The target is a bacterial putative pre-16S rRNA nuclease.

Target sequence: MSYKRYLGLDVGTKRIGSAISDPLAITAQPLKVISRLPENKAIEEIKKICNEYNVETIIAGLPKNMDGTLGFQAEDVMTFVEKITAKIGIEVKLEDERLTSKAAERYLIEQNKKPSKNRGLIDITSAILILQQYLDKRSK

Starting minibinder sequence: SPGRIYREAKKAFEEFYEKARRRGDELAAEKALEHIDELEKNPVMAEIYGNMWVEKFRKHLFQ

Structure prediction before any mutation:
Amino acid sequence: MSYKRYLGLDVGTKRIGSAISDPLAITAQPLKVISRLPENKAIEEIKKICNEYNVETIIAGLPKNMDGTLGFQAEDVMTFVEKITAKIGIEVKLEDERLTSKAAERYLIEQNKKPSKNRGLIDITSAILILQQYLDKRSK
Amino acid sequence: SPGRIYREAKKAFEEFYEKARRRGDELAAEKALEHIDELEKNPVMAEIYGNMWVEKFRKHLFQ
């Protein structure tokens, strides 16, 4: 029996952090950082991950402005997500993740890590927090 | 050599495994073992995320 997984993405302008759910969809686990550019290669790498892990749904963070409106970063993510759906055919759900980068940095500091020396770790931790937020809501 | 958080997380999942076995919860026992395997594959990542994984597993399966 093949377990379906959830893929979490923190889509930035330069880098995409990624996380994968465990087979029971309880925990978000780290994957890797994907270069945002060239965008066709980023999408191909996401497609390969989705095939490898039998991904059912992609969960992408939506970085709204603090007042809840959509700014440039949110529009960039929405445009990129549309391309994922068009090219891969997997549903993408958007999670509100205002301040997720700060939350990831804070989490790493609490774990006695040095986020300023490891930007990839911030990106991966952000993706974990996005995915874990979604997984937590599913279990209610 | 693995750190403290890795060792504590591994021990917690071993306890989850034993508790699941005692109550006949075969799926929970299997998934506890899978988390132990994941911790062993990536001790550095386990040191960073292990506490989070233990907390979420406990809440979803035993609370």

All structures and binding effects described here were computed, not measured.

The first trial, Trp53→Ser, edited the binder's third helix, where the tryptophan lay against target Thr27, Gln29 and Pro30 and hydrogen-bonded to the backbone of Ala28. For this variant, predicted affinity declined sharply. It could not be placed on the target with confidence, so its contacts were unknown, but serine was probably far too small to replace the ring.

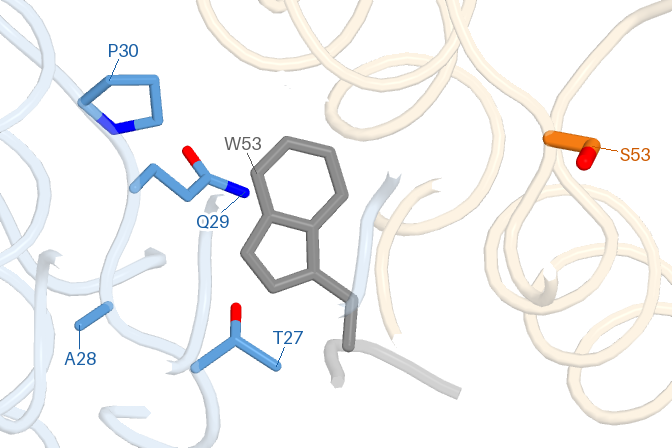
Trp53→Ser overlaid on the starting pose, with the old side chain gray, the new one orange, and target Thr27, Ala28, Gln29 and Pro30 blue. Each close-up shows one of several predicted models, with close polar atoms joined by dashes; the text goes by what most predictions agree on, which may be fewer bonds.

On the same helix, Tyr49→Val replaced a ring that touched target Pro30, Tyr107, Thr125 and Ile128 and hydrogen-bonded to Thr125. Relative to the running best, still the starting design, modelled binding was about unchanged. Valine kept only Ile128, and neighboring contacts shifted, suggesting that the tyrosine contributed less than its reach implied.

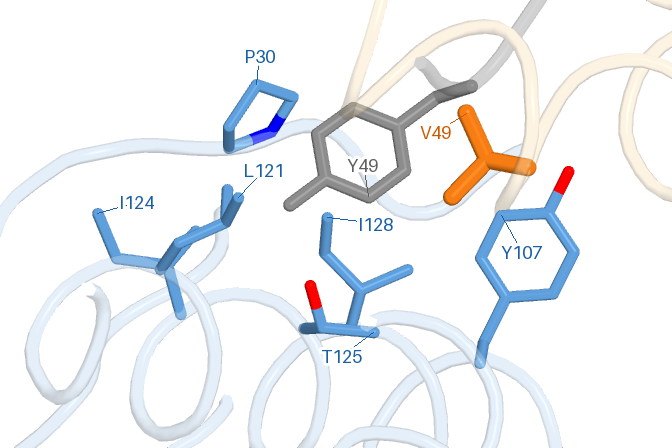
Tyr49→Val with target Pro30, Tyr107, Thr125 and Ile128.

Next came Glu34→Trp in the binder's second helix, where the glutamate only grazed target Pro23. It helped predicted binding and was carried forward. The tryptophan rested against target Asp22, Pro23 and Gln29, so its broad ring probably covered surface that had gone largely unused.

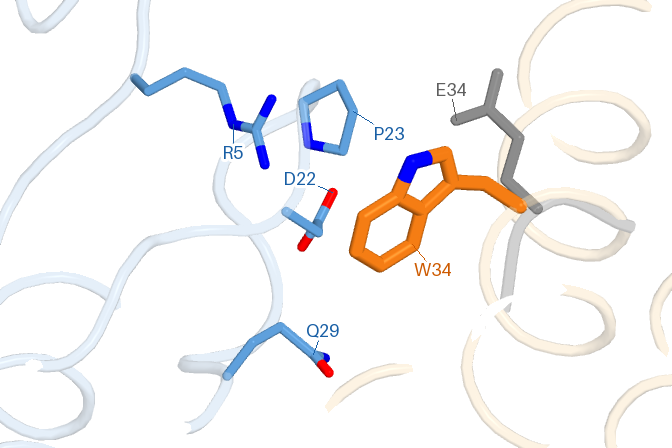
Glu34→Trp beside target Asp22, Pro23 and Gln29.

Tyr49→Met again removed the binder's tyrosine from among target Pro30, Tyr107, Thr125 and Ile128. Computed affinity improved, and the variant became the running best. Methionine kept Tyr107 and Ile128, while binder Val44, Met45 and Ile48 gained contact with target Leu121, Ile124 and Leu108, respectively. Some other contacts disappeared, including Ile48's backbone hydrogen bond to target Tyr107. The flexible side chain may have let the helix settle more comfortably on this hydrophobic surface.

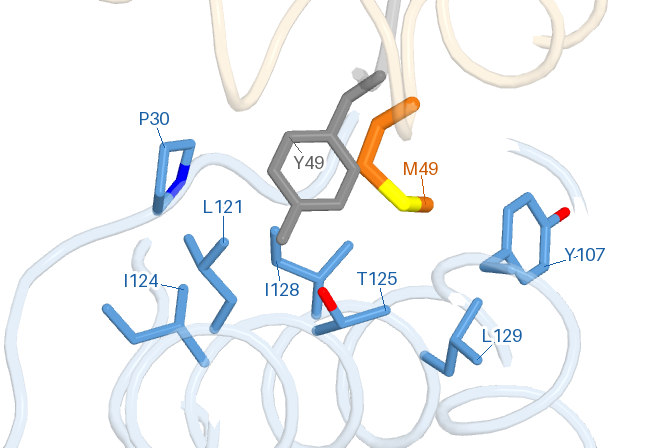
Tyr49→Met among target Tyr107, Leu121, Ile124, Thr125 and Ile128.

Ile48→Trp enlarged the adjacent binder residue, which sat against target Tyr107, Leu108 and Lys113. Relative to the running best, predicted binding deteriorated greatly. Tryptophan kept Leu108 and reached target Gln111 but lost Tyr107 and Lys113, probably because it was too bulky for the space that isoleucine filled.

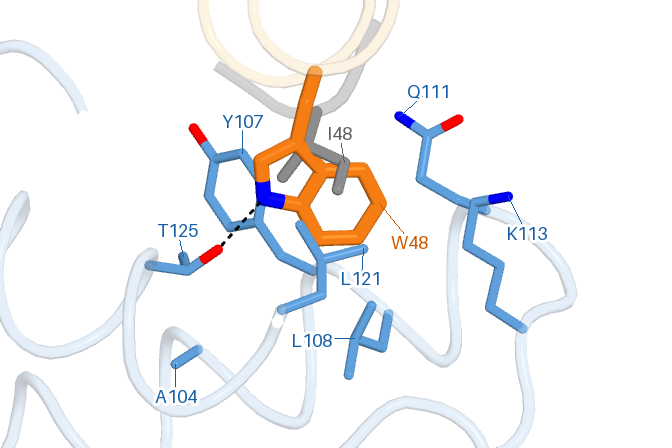
Ile48→Trp with target Tyr107, Leu108, Gln111 and Lys113.

Farther along the third helix, Lys56→Leu replaced a lysine that touched target Gln132 and formed a salt bridge with Asp136. The edit severely hurt modelled binding. Leucine contacted target Thr27 and Gln132 but had no charge to offer Asp136, the likely source of the penalty.

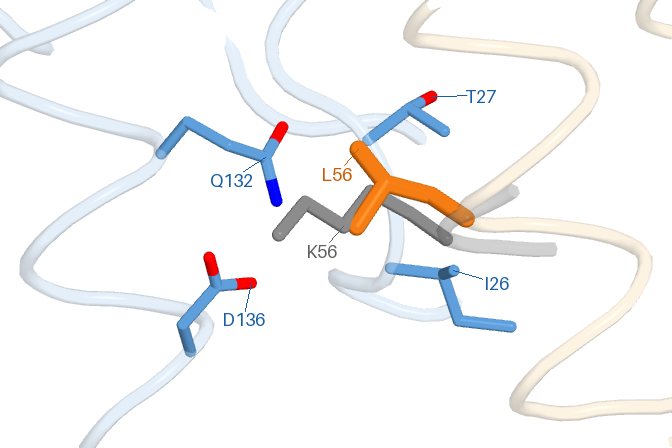
Lys56→Leu near target Thr27, Gln132 and Asp136.

Val44→Glu put a charge early in the third helix, where valine touched target Leu121. Predicted affinity held about steady, and the edit was not kept. Glutamate preserved that contact and added a salt bridge to target Lys113. The cost of drawing charged groups away from water may have cancelled their attraction.

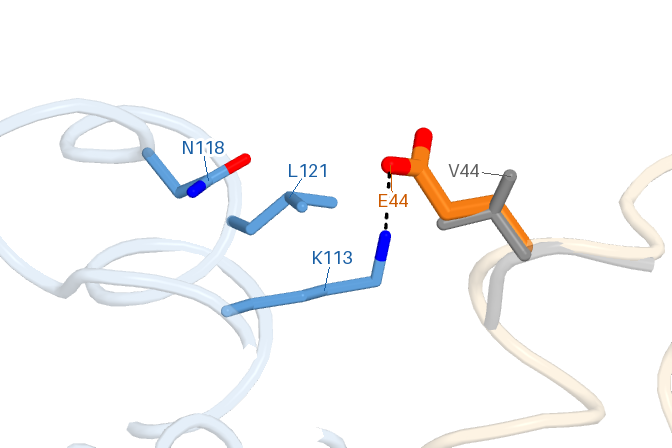
Val44→Glu beside target Lys113 and Leu121.

Ile48→Thr placed a smaller, polar residue where the binder's isoleucine met target Tyr107, Leu108 and Lys113. Against the running best, computed binding weakened. Threonine only skimmed these residues and their neighbors. Taken with the tryptophan result, this suggested a site suited to a medium-sized hydrophobic side chain.

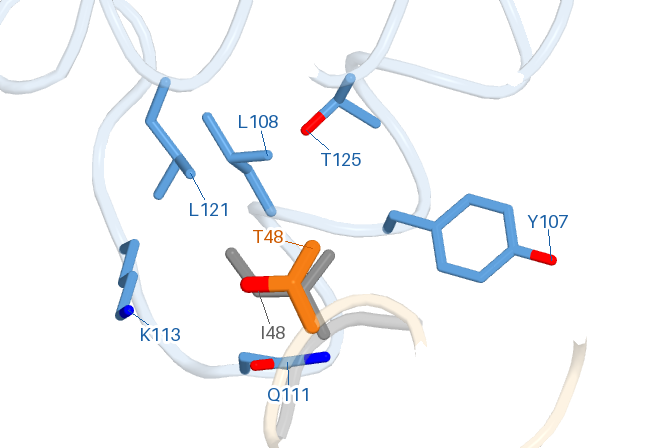
Ile48→Thr among target Tyr107, Leu108, Lys113 and Leu121.

Back on the second helix, Lys31→Met replaced a lysine lying against target Tyr3, Pro23 and Leu24. It helped predicted binding greatly and joined the running best. Methionine kept Pro23 and Leu24, though not Tyr3, and binder His35 gained a hydrogen bond to target Asp22. An uncharged chain probably suited the nonpolar proline and leucine better, and the new bond may have contributed.

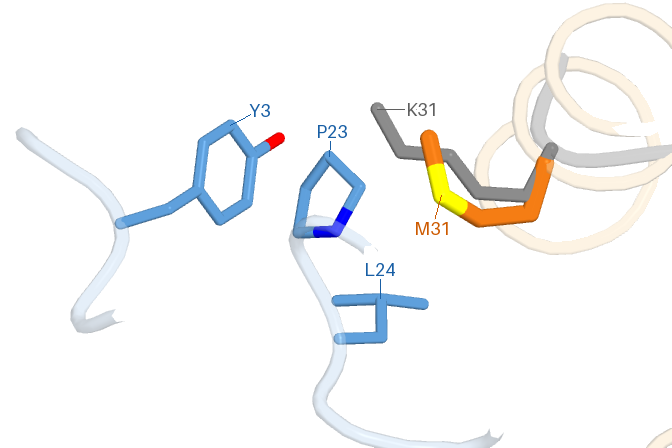
Lys31→Met with target Tyr3, Pro23 and Leu24.

Lys56→Arg changed the binder's positive group facing target Gln132 and Asp136. For this variant, modelled affinity stayed about level, and lysine was retained. Arginine made the same contacts, including the salt bridge, which suggested that charge mattered more than the exact shape carrying it.

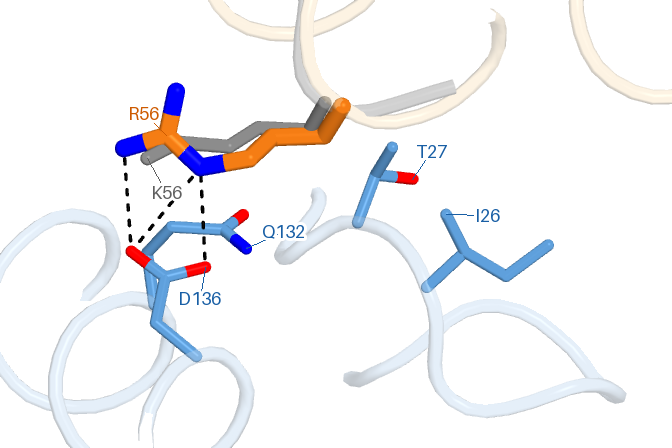
Lys56→Arg near target Gln132 and Asp136.

Trp53→Leu substituted an aliphatic side chain for the binder ring that spanned target Thr27, Gln29 and Pro30 and bonded to the Ala28 backbone. Relative to the running best, predicted binding fell steeply. Leucine reached only Thr27. Since serine had also fared badly, the position appeared to need tryptophan's breadth, its hydrogen bond, or both.

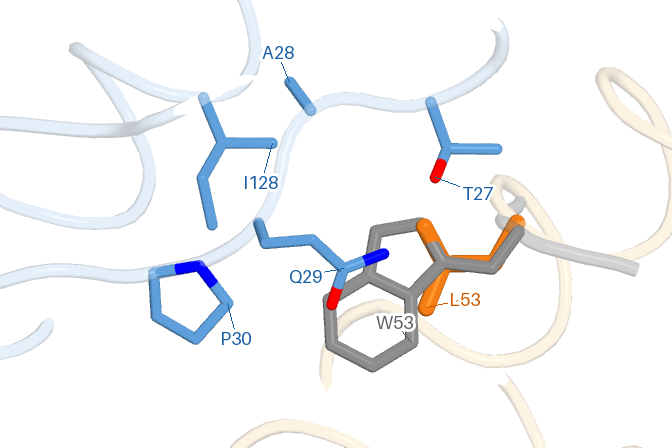
Trp53→Leu beside target Thr27, Ala28, Gln29 and Pro30.

The next trial, Lys56→Tyr, put an aromatic ring where the binder's lysine met target Gln132 and paired with Asp136. It hurt computed binding. Tyrosine touched both residues without a salt bridge, while binder Lys59 formed one with Asp136 instead. That substitute may explain why the loss was milder than with leucine.

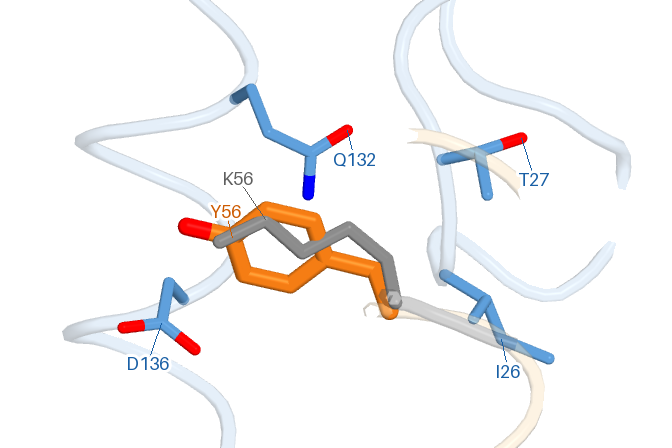
Lys56→Tyr with target Gln132 and Asp136.

Met52→Gln introduced an amide midway along the third helix, where methionine leaned on target Gln132. The variant's predicted affinity declined. Glutamine instead hydrogen-bonded to target Tyr107, and binder Met49 lost its contact with that ring. The new bond apparently did not repay the disturbed packing.

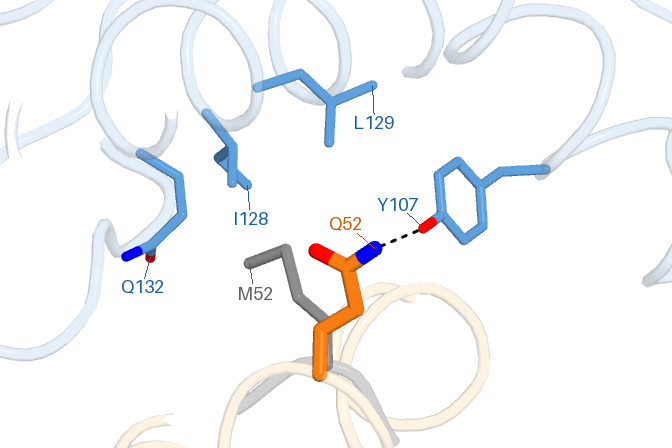
Met52→Gln near target Tyr107 and Gln132.

Met52→Tyr exchanged the same methionine, beside target Gln132, for a ring. Compared with the running best, modelled binding deteriorated. Tyrosine touched target Leu129 and Gln132, and binder His60 gained a hydrogen bond to target Ser139, but binder Ile48 lost target Tyr107. Both replacements for Met52 thus cost a neighbor its contact with Tyr107, a possible common cause.

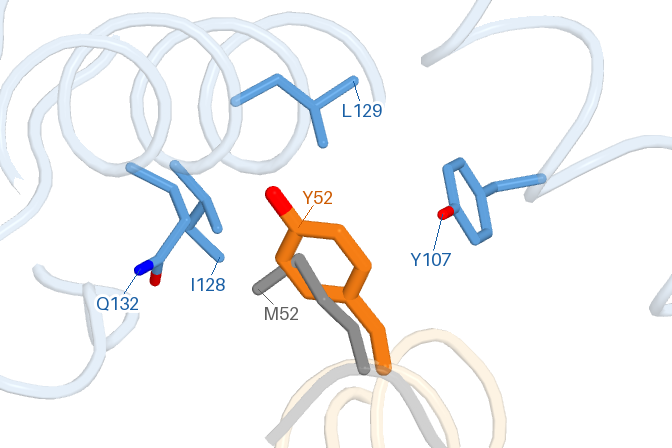
Met52→Tyr among target Tyr107, Leu129 and Gln132.

Then came Trp34→Asn, which shrank the second-helix residue covering target Asp22, Pro23 and Gln29. It hurt predicted binding. Asparagine hydrogen-bonded to Gln29 but gave up the ring's packing, and binder His35 lost its bond to Asp22. As the earlier comparison with glutamate suggested, broad coverage seemed worth more here than a polar group.

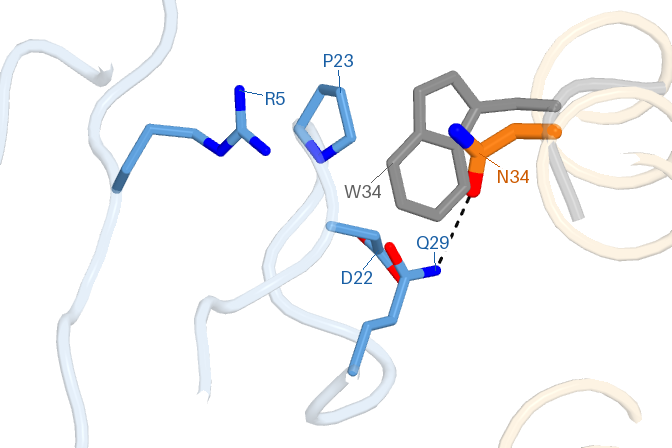
Trp34→Asn beside target Asp22, Pro23 and Gln29.

Leu27→Val shortened a second-helix side chain that touched target Leu24. Computed affinity held roughly steady, and leucine stayed. Valine still reached Leu24, so either hydrophobic residue seemed sufficient.

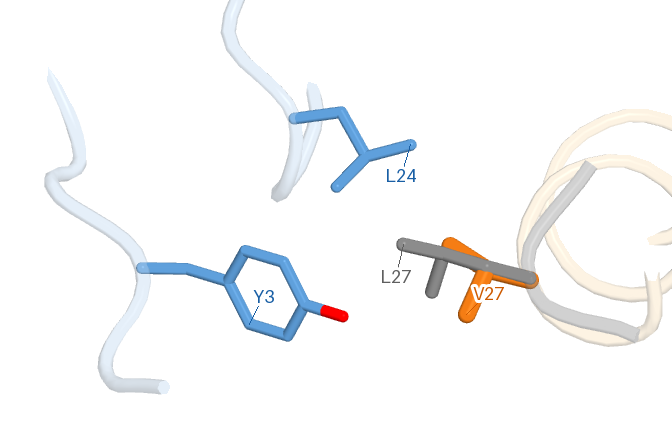
Leu27→Val with target Tyr3 and Leu24.

The best design overall carried Lys31→Met/Glu34→Trp/Tyr49→Met. It had a confidently modelled interface and was predicted to bind far better than the starting design.

Final sequence: SPGRIYREAKKAFEEFYEKARRRGDELAAEMALWHIDELEKNPVMAEIMGNMWVEKFRKHLFQ

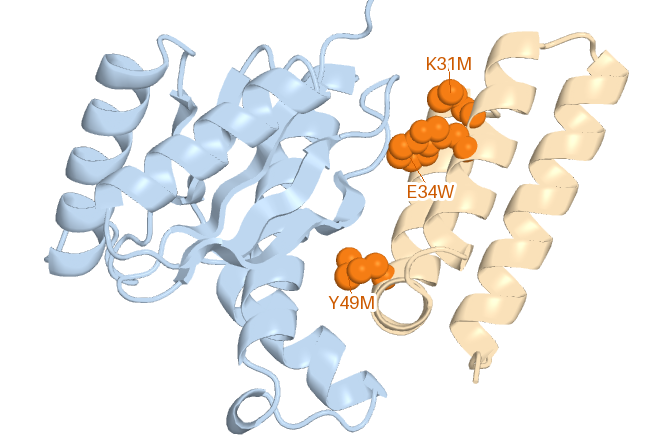
The whole final complex, with the target pale blue, the binder pale orange and the side chains from Lys31→Met/Glu34→Trp/Tyr49→Met as orange spheres.

For this target, the predictions favored a binder that engaged it with two helices. On the third helix, they depended heavily on Trp53, lying across target Thr27 to Pro30, and on a positive residue at position 56, lysine or arginine, facing target Asp136. They also favored medium-sized hydrophobic side chains, Ile48, Met49 and Met52, along the target's helical surface at Tyr107, Leu108, Ile128 and Gln132. On the second helix, they favored covering the target's Asp22 to Leu24 loop with an uncharged Met31 and a broad Trp34, alongside the hydrogen-bonding His35. Binder positions 27 and 44 tolerated the substitutions tried.

The predictions argued against shrinking either of these tryptophans, removing the charge at position 56, or placing bulky rings or polar groups at positions 48 and 52. An added hydrogen bond or salt bridge did not reliably improve modelled binding, whereas every edit carried forward installed a largely nonpolar side chain that appeared to fit its site.